Scientist: The surface our binder covers is built mostly from helices, with a loop and a short strand alongside. It mixes greasy patches with many lysines and arginines and a few glutamates. The target is the DUF4468 domain-containing protein from Bacteroidota, and the binder is a 64-residue miniprotein. Everything we discuss, structures and outcomes alike, is computed by a structure prediction model; no assay has measured any binding.

Target sequence: MKKYIQALLFCSLMVFASDCFSQTTTATAEDVPKKKNETKITEVITTDSLSASELLQRAVNWVKKESTIYGKSSGVTTGSKAECTAIFPVKPKELNPEVDYTGKISMHIAIECKDNRFKYTISQIKHISTSGKTSAGSIDNKVPDCGSMIMGDLVWKKLKGEALRGAGKVVEDLKEGMKKDSKDVEKEEW

Starting binder sequence: QLIMSAAGFLAYYFLEWLEYKGLPLNEESLEKFIEEFKPYKEDMPKVYEEFLKIAREAIEEEEQ

Predicted starting complex, target first:
């Protein structure tokens, strides 16, 4: 099993993450003092003949647009960057139903725009229970914040899977949103 | 620190799942994963297709 981890990391990181994203990984490794081992889901997307300002407006439009599947915080735009937080409701099933893990998975989304390309970064991925007593916290934790006695390994693994499911949905919605001409959004109904 | 695409992270999750299940890295195990995680494909079909490409490349490399 451990040998598969090395092979997969070379395939995923070297094939499309490290060659295309090596500059971006260097930048992200330096800027967050709070948690050294933070997961970052990121990709640079090239576009055909789109200015940084058009891409930024598309990002702003996407950040403001409501989703039927997850919530978004109010967006923030700074220079060439648009940001928000996505919030997914989650109710992981468990064979031992005495413990309620119902809550939300939140993730921070940043979109940086340059001529003919943009980079999204999803980070700060965490689970917060509604009760406040059964939170896993960051998906980067080796042990859930509420402790392994309260959150067993099966639930912990399921929450990590649900976080990836949510992040994947965000990535696809964002990529589709960035394809919509910034002028077309004003024709949609509220 | 892990820095990857969403498809890359799903591939990493697949490897952790293999270890948890005691399954080898091969096509049969991937088919079991696909069946168990079918609802994930509905939410992120393009990311999921990228994941399958990564997983099959890893299986091919393991066979060498």
């Amino acid at each position: 099993m451990k040998k598969y981890i090395q092979a997969l990391l070379f395939c995923s990181l070297m094939v499309f993450a490290s060659d295309c994203f090596s500059q971006t990984t260097t930048a992200t490794a330096e800027d967050v003092p709070k948690k050294k081992n933070e997961t970052k889901i990121t990709e640079v997307i090239t576009t055909d003949s789109l200015s940084a300002s058009e891409l930024l407006q598309r990002a702003v439009n996407w950040v403001k647009k409501e989703s039927t599947i997850y919530g978004k915080s109010s967006g923030v735009t700074t220079g060439s960057k648009a940001e928000c937080t996505a919030i997914f409701p989650v109710k992981p099933k468990e064979l031992n139903p005495e413990v309620d893990y119902t809550g939300k998975i939140s993730m921070h989304i940043a979109i940086e725009c340059k001529d003919n390309r943009f980079k999204y970064t999803i980070s700060q991925i965490k689970h917060i229970s509604t009760s406040g007593k059964t939170s896993a916290g960051s998906i980067d934790n080796k042990v859930p914040d509420c402790g392994s006695m309260i959150m067993g390994d099966l639930v912990w693994k399921k929450l990590k899977g649900e976080a990836l499911r949510g992040a994947g949905k965000v990535v696809e919605d964002l990529k589709e949103g960035m394809k919509k001409d910034s002028k077309d959004v004003e024709k949609e109904e509220w | 620190q892990l820095i990857m695409s969403a498809a890359g992270f799903l591939a990493y999750y697949f490897l952790e799942w293999l270890e948890y299940k005691g399954l080898p890295l091969n096509e049969e195990s991937l088919e079991k994963f696909i069946e168990e995680f079918k609802p994930y494909k509905e939410d992120m079909p393009k990311v999921y297709e990228e994941f399958l490409k990564i997983a099959r490349e890893a299986i091919e490399e393991e066979e060498q």

How does the starting design sit on that surface?

Colleague: Three binder regions do most of the work. The N-terminal loop runs along the target's K40 and T42, where binder M4 pairs backbone to backbone. Helix 1 lays F9 and Y13 against the target's I41, K160, G161 and L164. Helix 2 and the start of helix 3 surround the target's R165 and E172: binder D43 forms a salt bridge with R165, while K46 bonds to E172 through its backbone and forms a salt bridge with E176.

Scientist: Take Y13D + E62D first. Y13 is in the middle of helix 1, and E62 is near the end of helix 3. What happens?

Colleague: This design is predicted to diminish binding sharply. In the starting design, the Y13 side chain hydrogen-bonds to the backbone of target K157 and its ring lies against K160, G161 and L164, while E62 rests on target Y4. With both replacements, the model settles on no trustworthy pose, so there are no new contacts to read. Aspartate is short and has no ring, which probably leaves the Y13 site poorly filled, but the pair can't be separated.

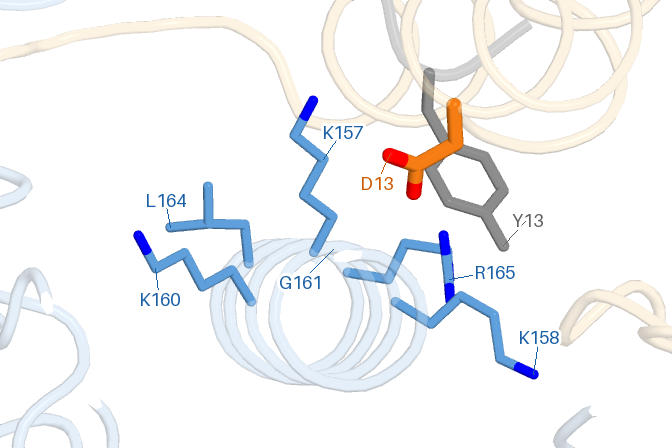
Close-up of Y13D, with the old side chain in gray, the new one in orange and target residues K157, K158, K160, G161, L164 and R165 in blue. In every panel, a dashed line is a polar contact in that particular model; some don't hold up in repeat predictions, and the text doesn't count them.

Scientist: So the starting design stands. On it, what does I3A + M44F do, with I3 in the N-terminal loop and M44 in the loop between helices 2 and 3?

Colleague: The predicted effect is strongly negative. I3 sits on target K40, and M44 nestles among R165, G168 and E172. Again the model gives no reliable pose for the new side chains. Phenylalanine is bulkier and stiffer than methionine and may not suit that space, though I3A could equally be to blame.

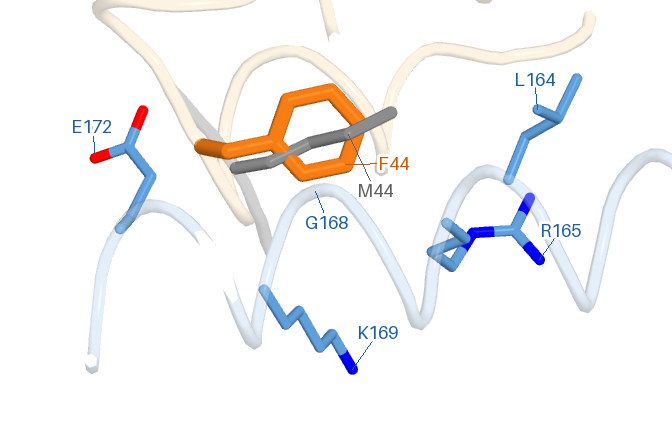
Close-up of M44F beside target residues L164, R165, G168, K169 and E172.

Scientist: Still on the starting design, M4L + V47I swaps one greasy side chain for another at both sites. M4 is in the N-terminal loop and V47 is early in helix 3. The outcome?

Colleague: A large predicted loss. The backbone pairing of residue 4 with target K40 and T42 survives. I47 keeps its backbone bond to E172 and reaches further, to G168 and V171. Elsewhere, binder Y40 loses its hydrogen bonds to target E162. The extra bulk at 47 may disturb the fit, but the contacts don't settle which replacement matters.

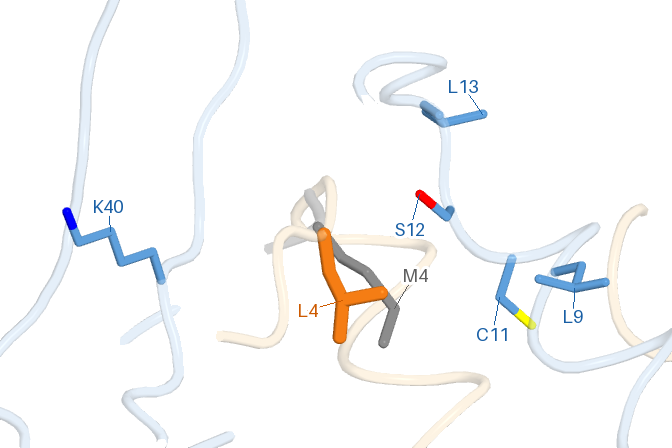
Close-up of M4L beside target residues L9, C11, S12, L13 and K40.

Scientist: What about M44D alone, in the loop between helices 2 and 3 of the same starting design?

Colleague: Predicted affinity decreases greatly, and here one replacement carries the whole result. Methionine's contacts with R165, G168 and E172 give way to an arrangement the model can't place with confidence. A likely reason is that aspartate swaps a greasy side chain for a negative charge close to target E172.

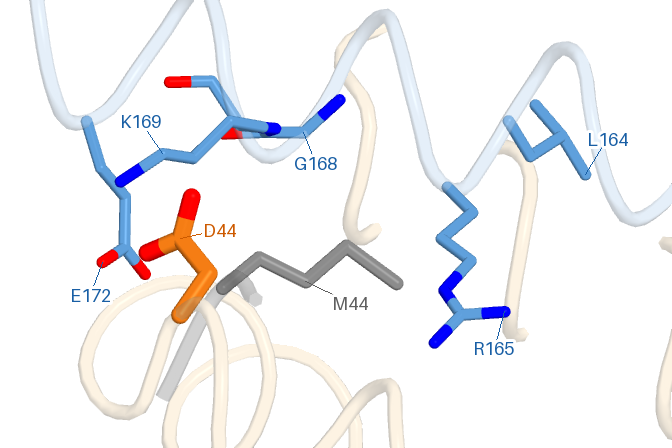
Close-up of M44D, laid onto the earlier design's pose, beside target residues L164, R165, G168, K169 and E172.

Scientist: And A58L, further along helix 3 of the starting design?

Colleague: Predicted binding is essentially unchanged. A58 only grazes target L8, and L58 finds no lasting contact with the target. This position probably lies too far out for a larger greasy side chain to matter.

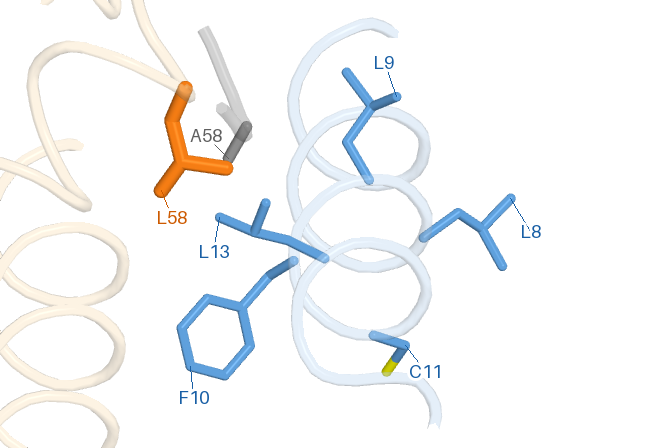
Close-up of A58L beside target residues L8, L9, F10, C11 and L13.

Scientist: Next is I3N + P39D, again on the starting design. Residue 3 is in the N-terminal loop and residue 39 is in helix 2. Where does that land?

Colleague: This design is predicted to boost binding, so both replacements are carried forward. N3 trades the isoleucine's contact with K40 for light touches on target V15, K40 and T42. D39 gains more: proline only skims R165, whereas aspartate lies against it and adds a backbone hydrogen bond. A negative residue beside a positive arginine is a plausible source of the gain, though I3N may contribute. Y13 loses its contact with K160.

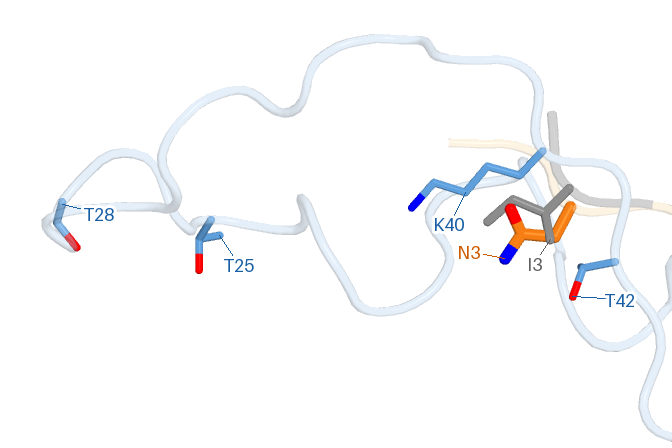
Close-up of I3N beside target residues T25, T28, K40 and T42.

Scientist: The best design so far now has N3 and D39. On it, how does M4Q + Y40H fare, one in the N-terminal loop and one in helix 2?

Colleague: Badly: it is predicted to destabilize the complex by a wide margin. Q4 keeps the backbone pairing with K40 and T42. Y40 had hydrogen-bonded through its side chain to the backbone of G161 and E162 and to the E162 side chain; H40 keeps only the G161 bond and its contact with R165. D39 also loses its backbone bond to R165. Histidine is smaller than tyrosine and may not reach as far, but M4Q shares the blame.

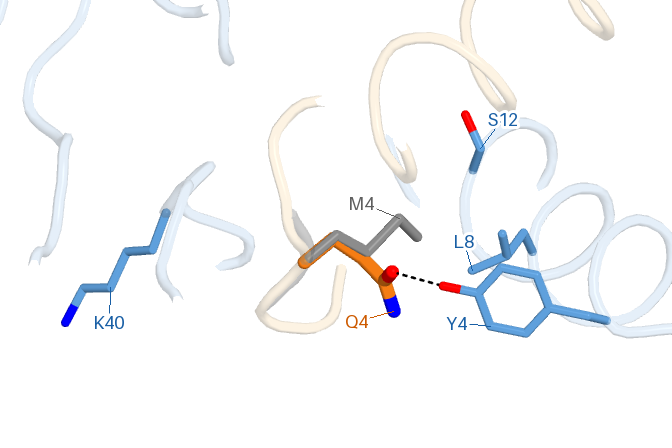
Close-up of M4Q beside target residues Y4, L8, S12 and K40.

Scientist: With those two reverted, what does M4F + V47L do in the loop and early helix 3?

Colleague: It brings a large predicted loss, despite some added contact. F4 touches target T39 and keeps its backbone bonds, while L47 extends to G168 and V171. Against that, F9 loses K40, M44 loses R165 and Y40 loses a hydrogen bond to E162. Larger side chains may push their neighbors out of place, though the two effects can't be told apart.

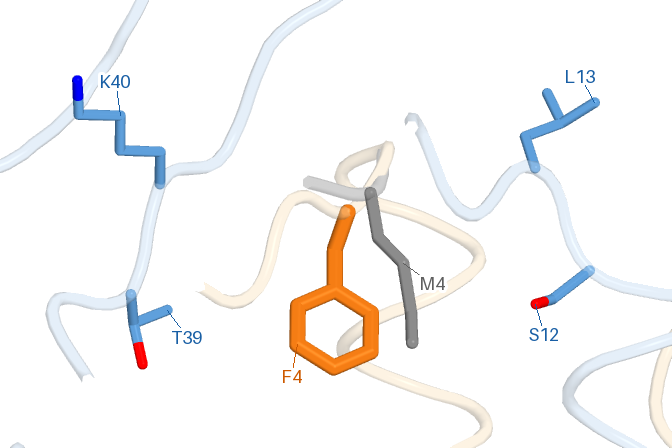
Close-up of M4F beside target residues S12, L13, T39 and K40.

Scientist: Now F9A by itself, in helix 1 of the best design so far. What is the prediction?

Colleague: A predicted gain, so A9 joins N3 and D39 in the best design so far. The phenylalanine had covered T39, K40, I41 and L164; alanine keeps only I41, while Y13 regains K160. The contact list doesn't explain the improvement. Perhaps the large ring is a tight fit there and alanine relieves it.

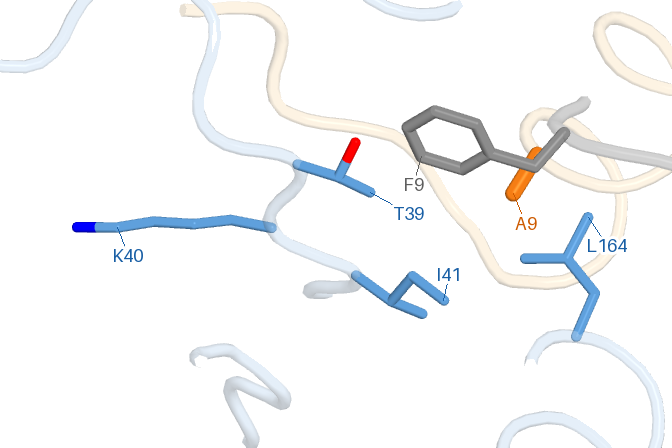
Close-up of F9A beside target residues T39, K40, I41 and L164.

Scientist: On that new background, what does L2M do near the N-terminus?

Colleague: The predicted effect is neutral. L2 brushes E38, T39 and K40, whereas M2 forms backbone hydrogen bonds with E38 and K40. One flexible greasy side chain replaces another, so a small effect is unsurprising.

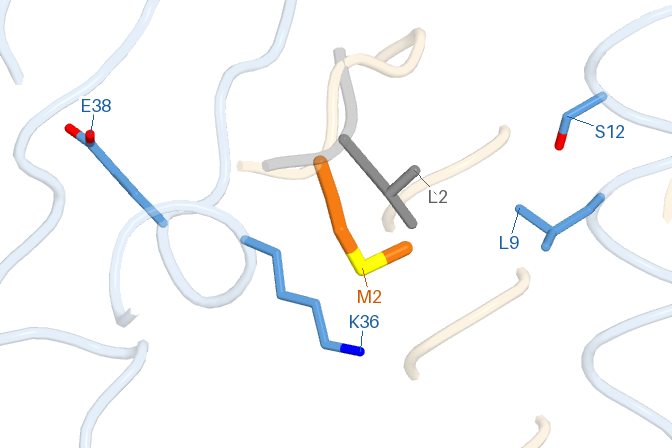
Close-up of L2M beside target residues L9, S12, K36 and E38.

Scientist: A58L comes up again in helix 3, this time with N3, D39 and A9 in place. The result?

Colleague: No real change in predicted affinity. A58 has no lasting contact here, and L58 merely grazes target L8. That faint touch is probably too little to count.

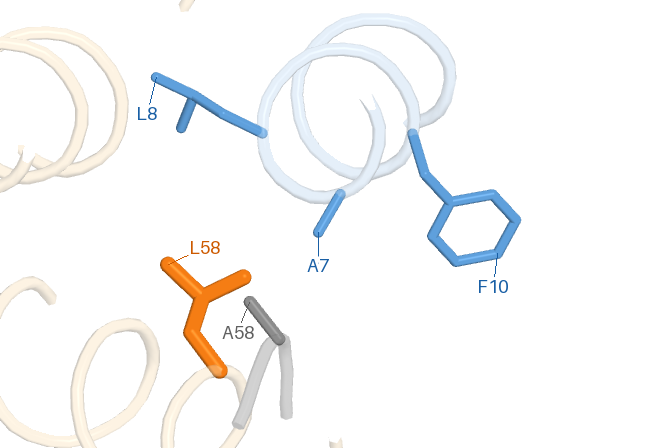
Close-up of A58L beside target residues A7, L8 and F10.

Scientist: How about D43W, a charged residue turned aromatic in helix 2?

Colleague: Predicted binding holds level. D43 gives up its salt bridge with R165, and W43 spreads over target I69, F88, R165, G166 and K169. D39 loses its contacts with R165, and Y40 loses a hydrogen bond to E162. The tryptophan's broad surface may roughly pay for the lost charge pairing.

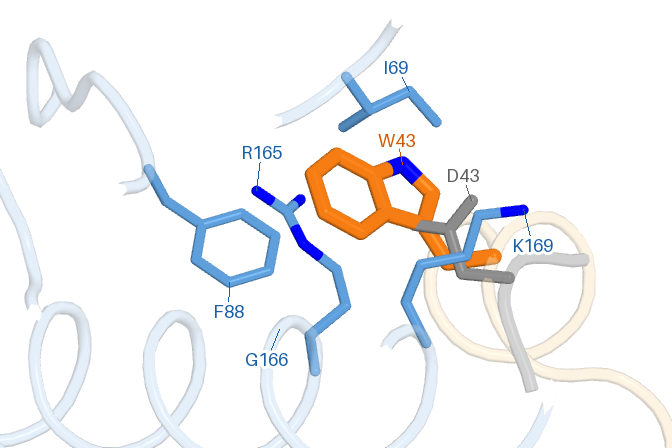
Close-up of D43W beside target residues I69, F88, R165, G166 and K169.

Scientist: And L2E, which puts a negative charge in the N-terminal loop of the best design so far?

Colleague: It is predicted to be about as good as its parent, no better. The whole pose shifts, and E2 only skims target M14 instead of E38, T39 and K40. With the binder moved, the contacts don't explain why the prediction stays level.

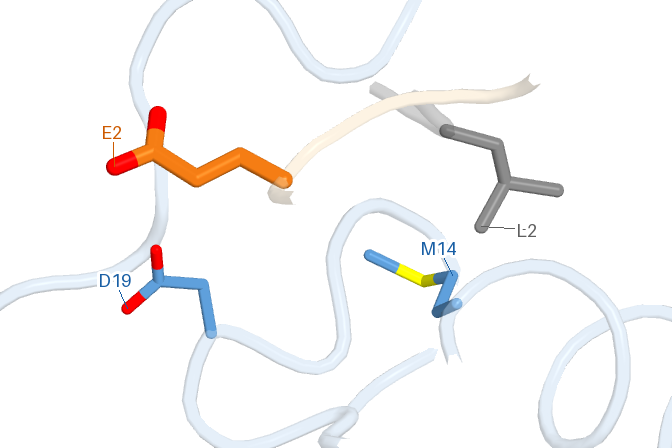
Close-up of L2E beside target residues M14 and D19, with the old binder laid onto the new pose.

Scientist: L10I + Y13F alters two helix 1 positions. What follows?

Colleague: Predicted affinity barely moves. I10 now rests on target L164. F13 loses the hydrogen bond to the K157 backbone but keeps its ring against K157, K160, G161 and L164. Y40 loses its bonds to E162, while binder E36 gains a salt bridge with K158. The retained aromatic ring may be what keeps position 13 working.

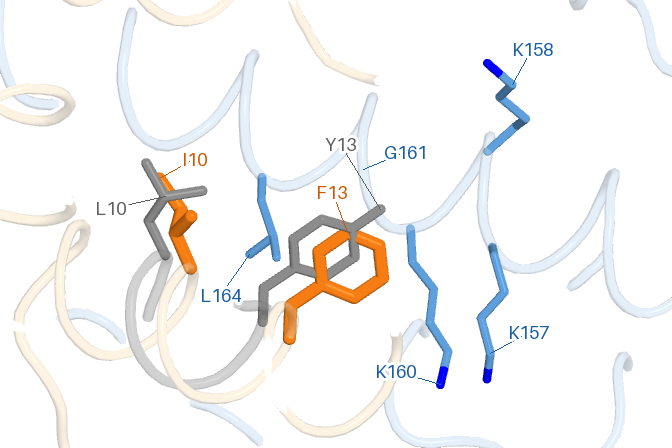
Close-up of L10I and Y13F beside target residues K157, K158, K160, G161 and L164.

Scientist: Then L18F + Y40R, in helices 1 and 2 of the best design so far?

Colleague: This design is predicted to diminish binding severely. L18 rests on target Y4, and F18 makes no lasting contact. R40 still bonds to the G161 backbone but loses E162, and D39 loses its backbone bond to R165. Arginine also brings a positive charge up to R165, a likely handicap, though L18F may add to the damage.

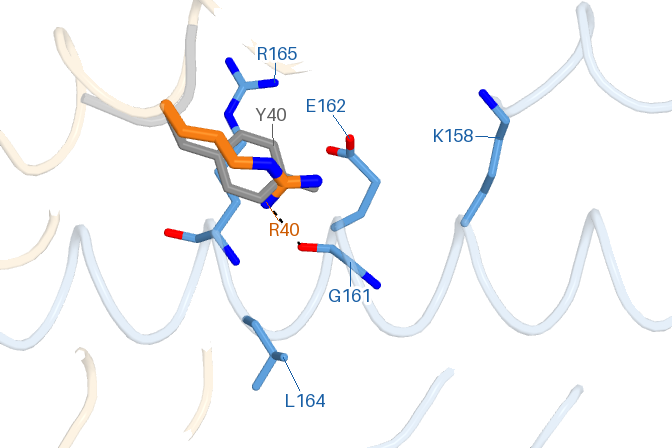
Close-up of Y40R beside target residues K158, G161, E162, L164 and R165.

Scientist: What does S5T + K21E do, with one residue in the N-terminal loop and the other in helix 1?

Colleague: Next to nothing, by the prediction. S5 lightly touches I41 and T42, while T5 rests on target F16. Residue 21 has no lasting target contact before or after, which probably explains why reversing its charge costs so little.

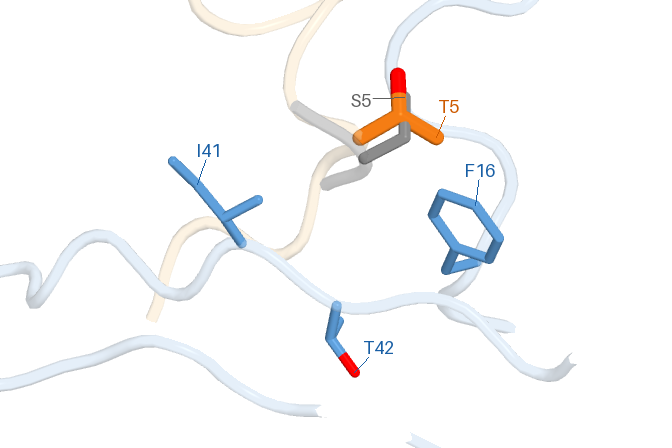
Close-up of S5T beside target residues F16, I41 and T42.

Scientist: And L2M + Y13F, pairing the N-terminal loop with helix 1?

Colleague: The predicted effect is again flat. M2 gains backbone bonds with E38 and K40, and binder M4 now touches target M14. F13 gives up the hydrogen bond to K157 but stays on K160, G161 and L164. Since L2M alone is also neutral, the tyrosine's hydroxyl probably adds little.

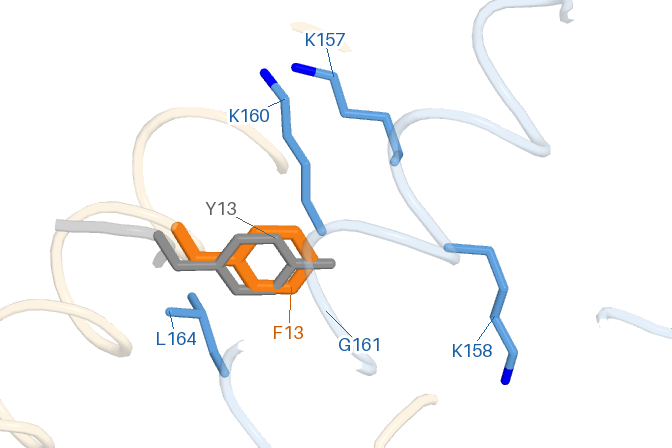
Close-up of Y13F beside target residues K157, K158, K160, G161 and L164.

Scientist: Y13R + L25F puts a positive charge in helix 1 and a ring in the loop after it. How does it do?

Colleague: It is predicted to weaken binding greatly. R13 still hydrogen-bonds to the K157 backbone and touches G161 and L164, but loses K160. F25 gains target Y4 and L8, yet D39 and Y40 lose hydrogen bonds to R165 and E162. Arginine among the target's lysines probably meets like-charge repulsion, though L25F can't be cleared.

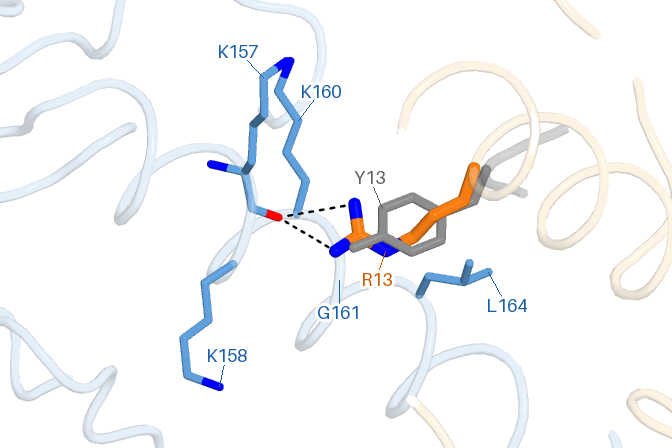
Close-up of Y13R beside target residues K157, K158, K160, G161 and L164.

Scientist: Which design comes out best overall?

Colleague: The one carrying I3N, P39D and F9A, which is predicted to bind better than the starting design. In its model, D39 and D43 both form salt bridges with R165.

Final binder sequence: QLNMSAAGALAYYFLEWLEYKGLPLNEESLEKFIEEFKDYKEDMPKVYEEFLKIAREAIEEEEQ

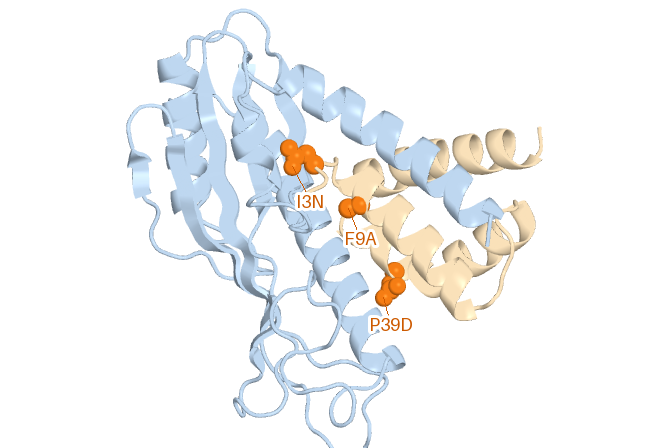
The whole final complex, with the target in pale blue, the binder in pale orange and the side chains that differ from the start shown as orange spheres.

Scientist: So what does this target want from a binder?

Colleague: At position 13, the predictions favor an aromatic ring against K160, G161 and L164. Tyrosine and phenylalanine both serve, while aspartate and arginine go with large losses, each alongside a second replacement.

Around R165, they favor acidic residues. D39 arrives with a gain, though together with I3N, and D43 adds a salt bridge. Still, tryptophan at 43 does equally well, so charge isn't the only answer there.

Position 40 is best left as tyrosine, since histidine and arginine both appear in much weaker designs. Losing its bonds to E162 isn't decisive by itself, because L10I + Y13F loses them at no predicted cost.

Position 44 favors methionine. Aspartate alone is clearly harmful in the predictions, and phenylalanine fails in company with I3A. Valine at 47 and methionine at 4 are also safest kept: every replacement tried at either comes with a large loss, but always in a pair, so neither is proven sensitive. K46, never varied, holds E172 and E176.

Position 9 favors a small alanine over a large ring. Positions 2 and 58 tolerate what has been tried, so they offer little to gain so far. The main things to avoid are a charge in place of M44, and the loss of the ring at 13. More contact isn't a goal in itself: F9A touches less of the target and is still predicted to bind better.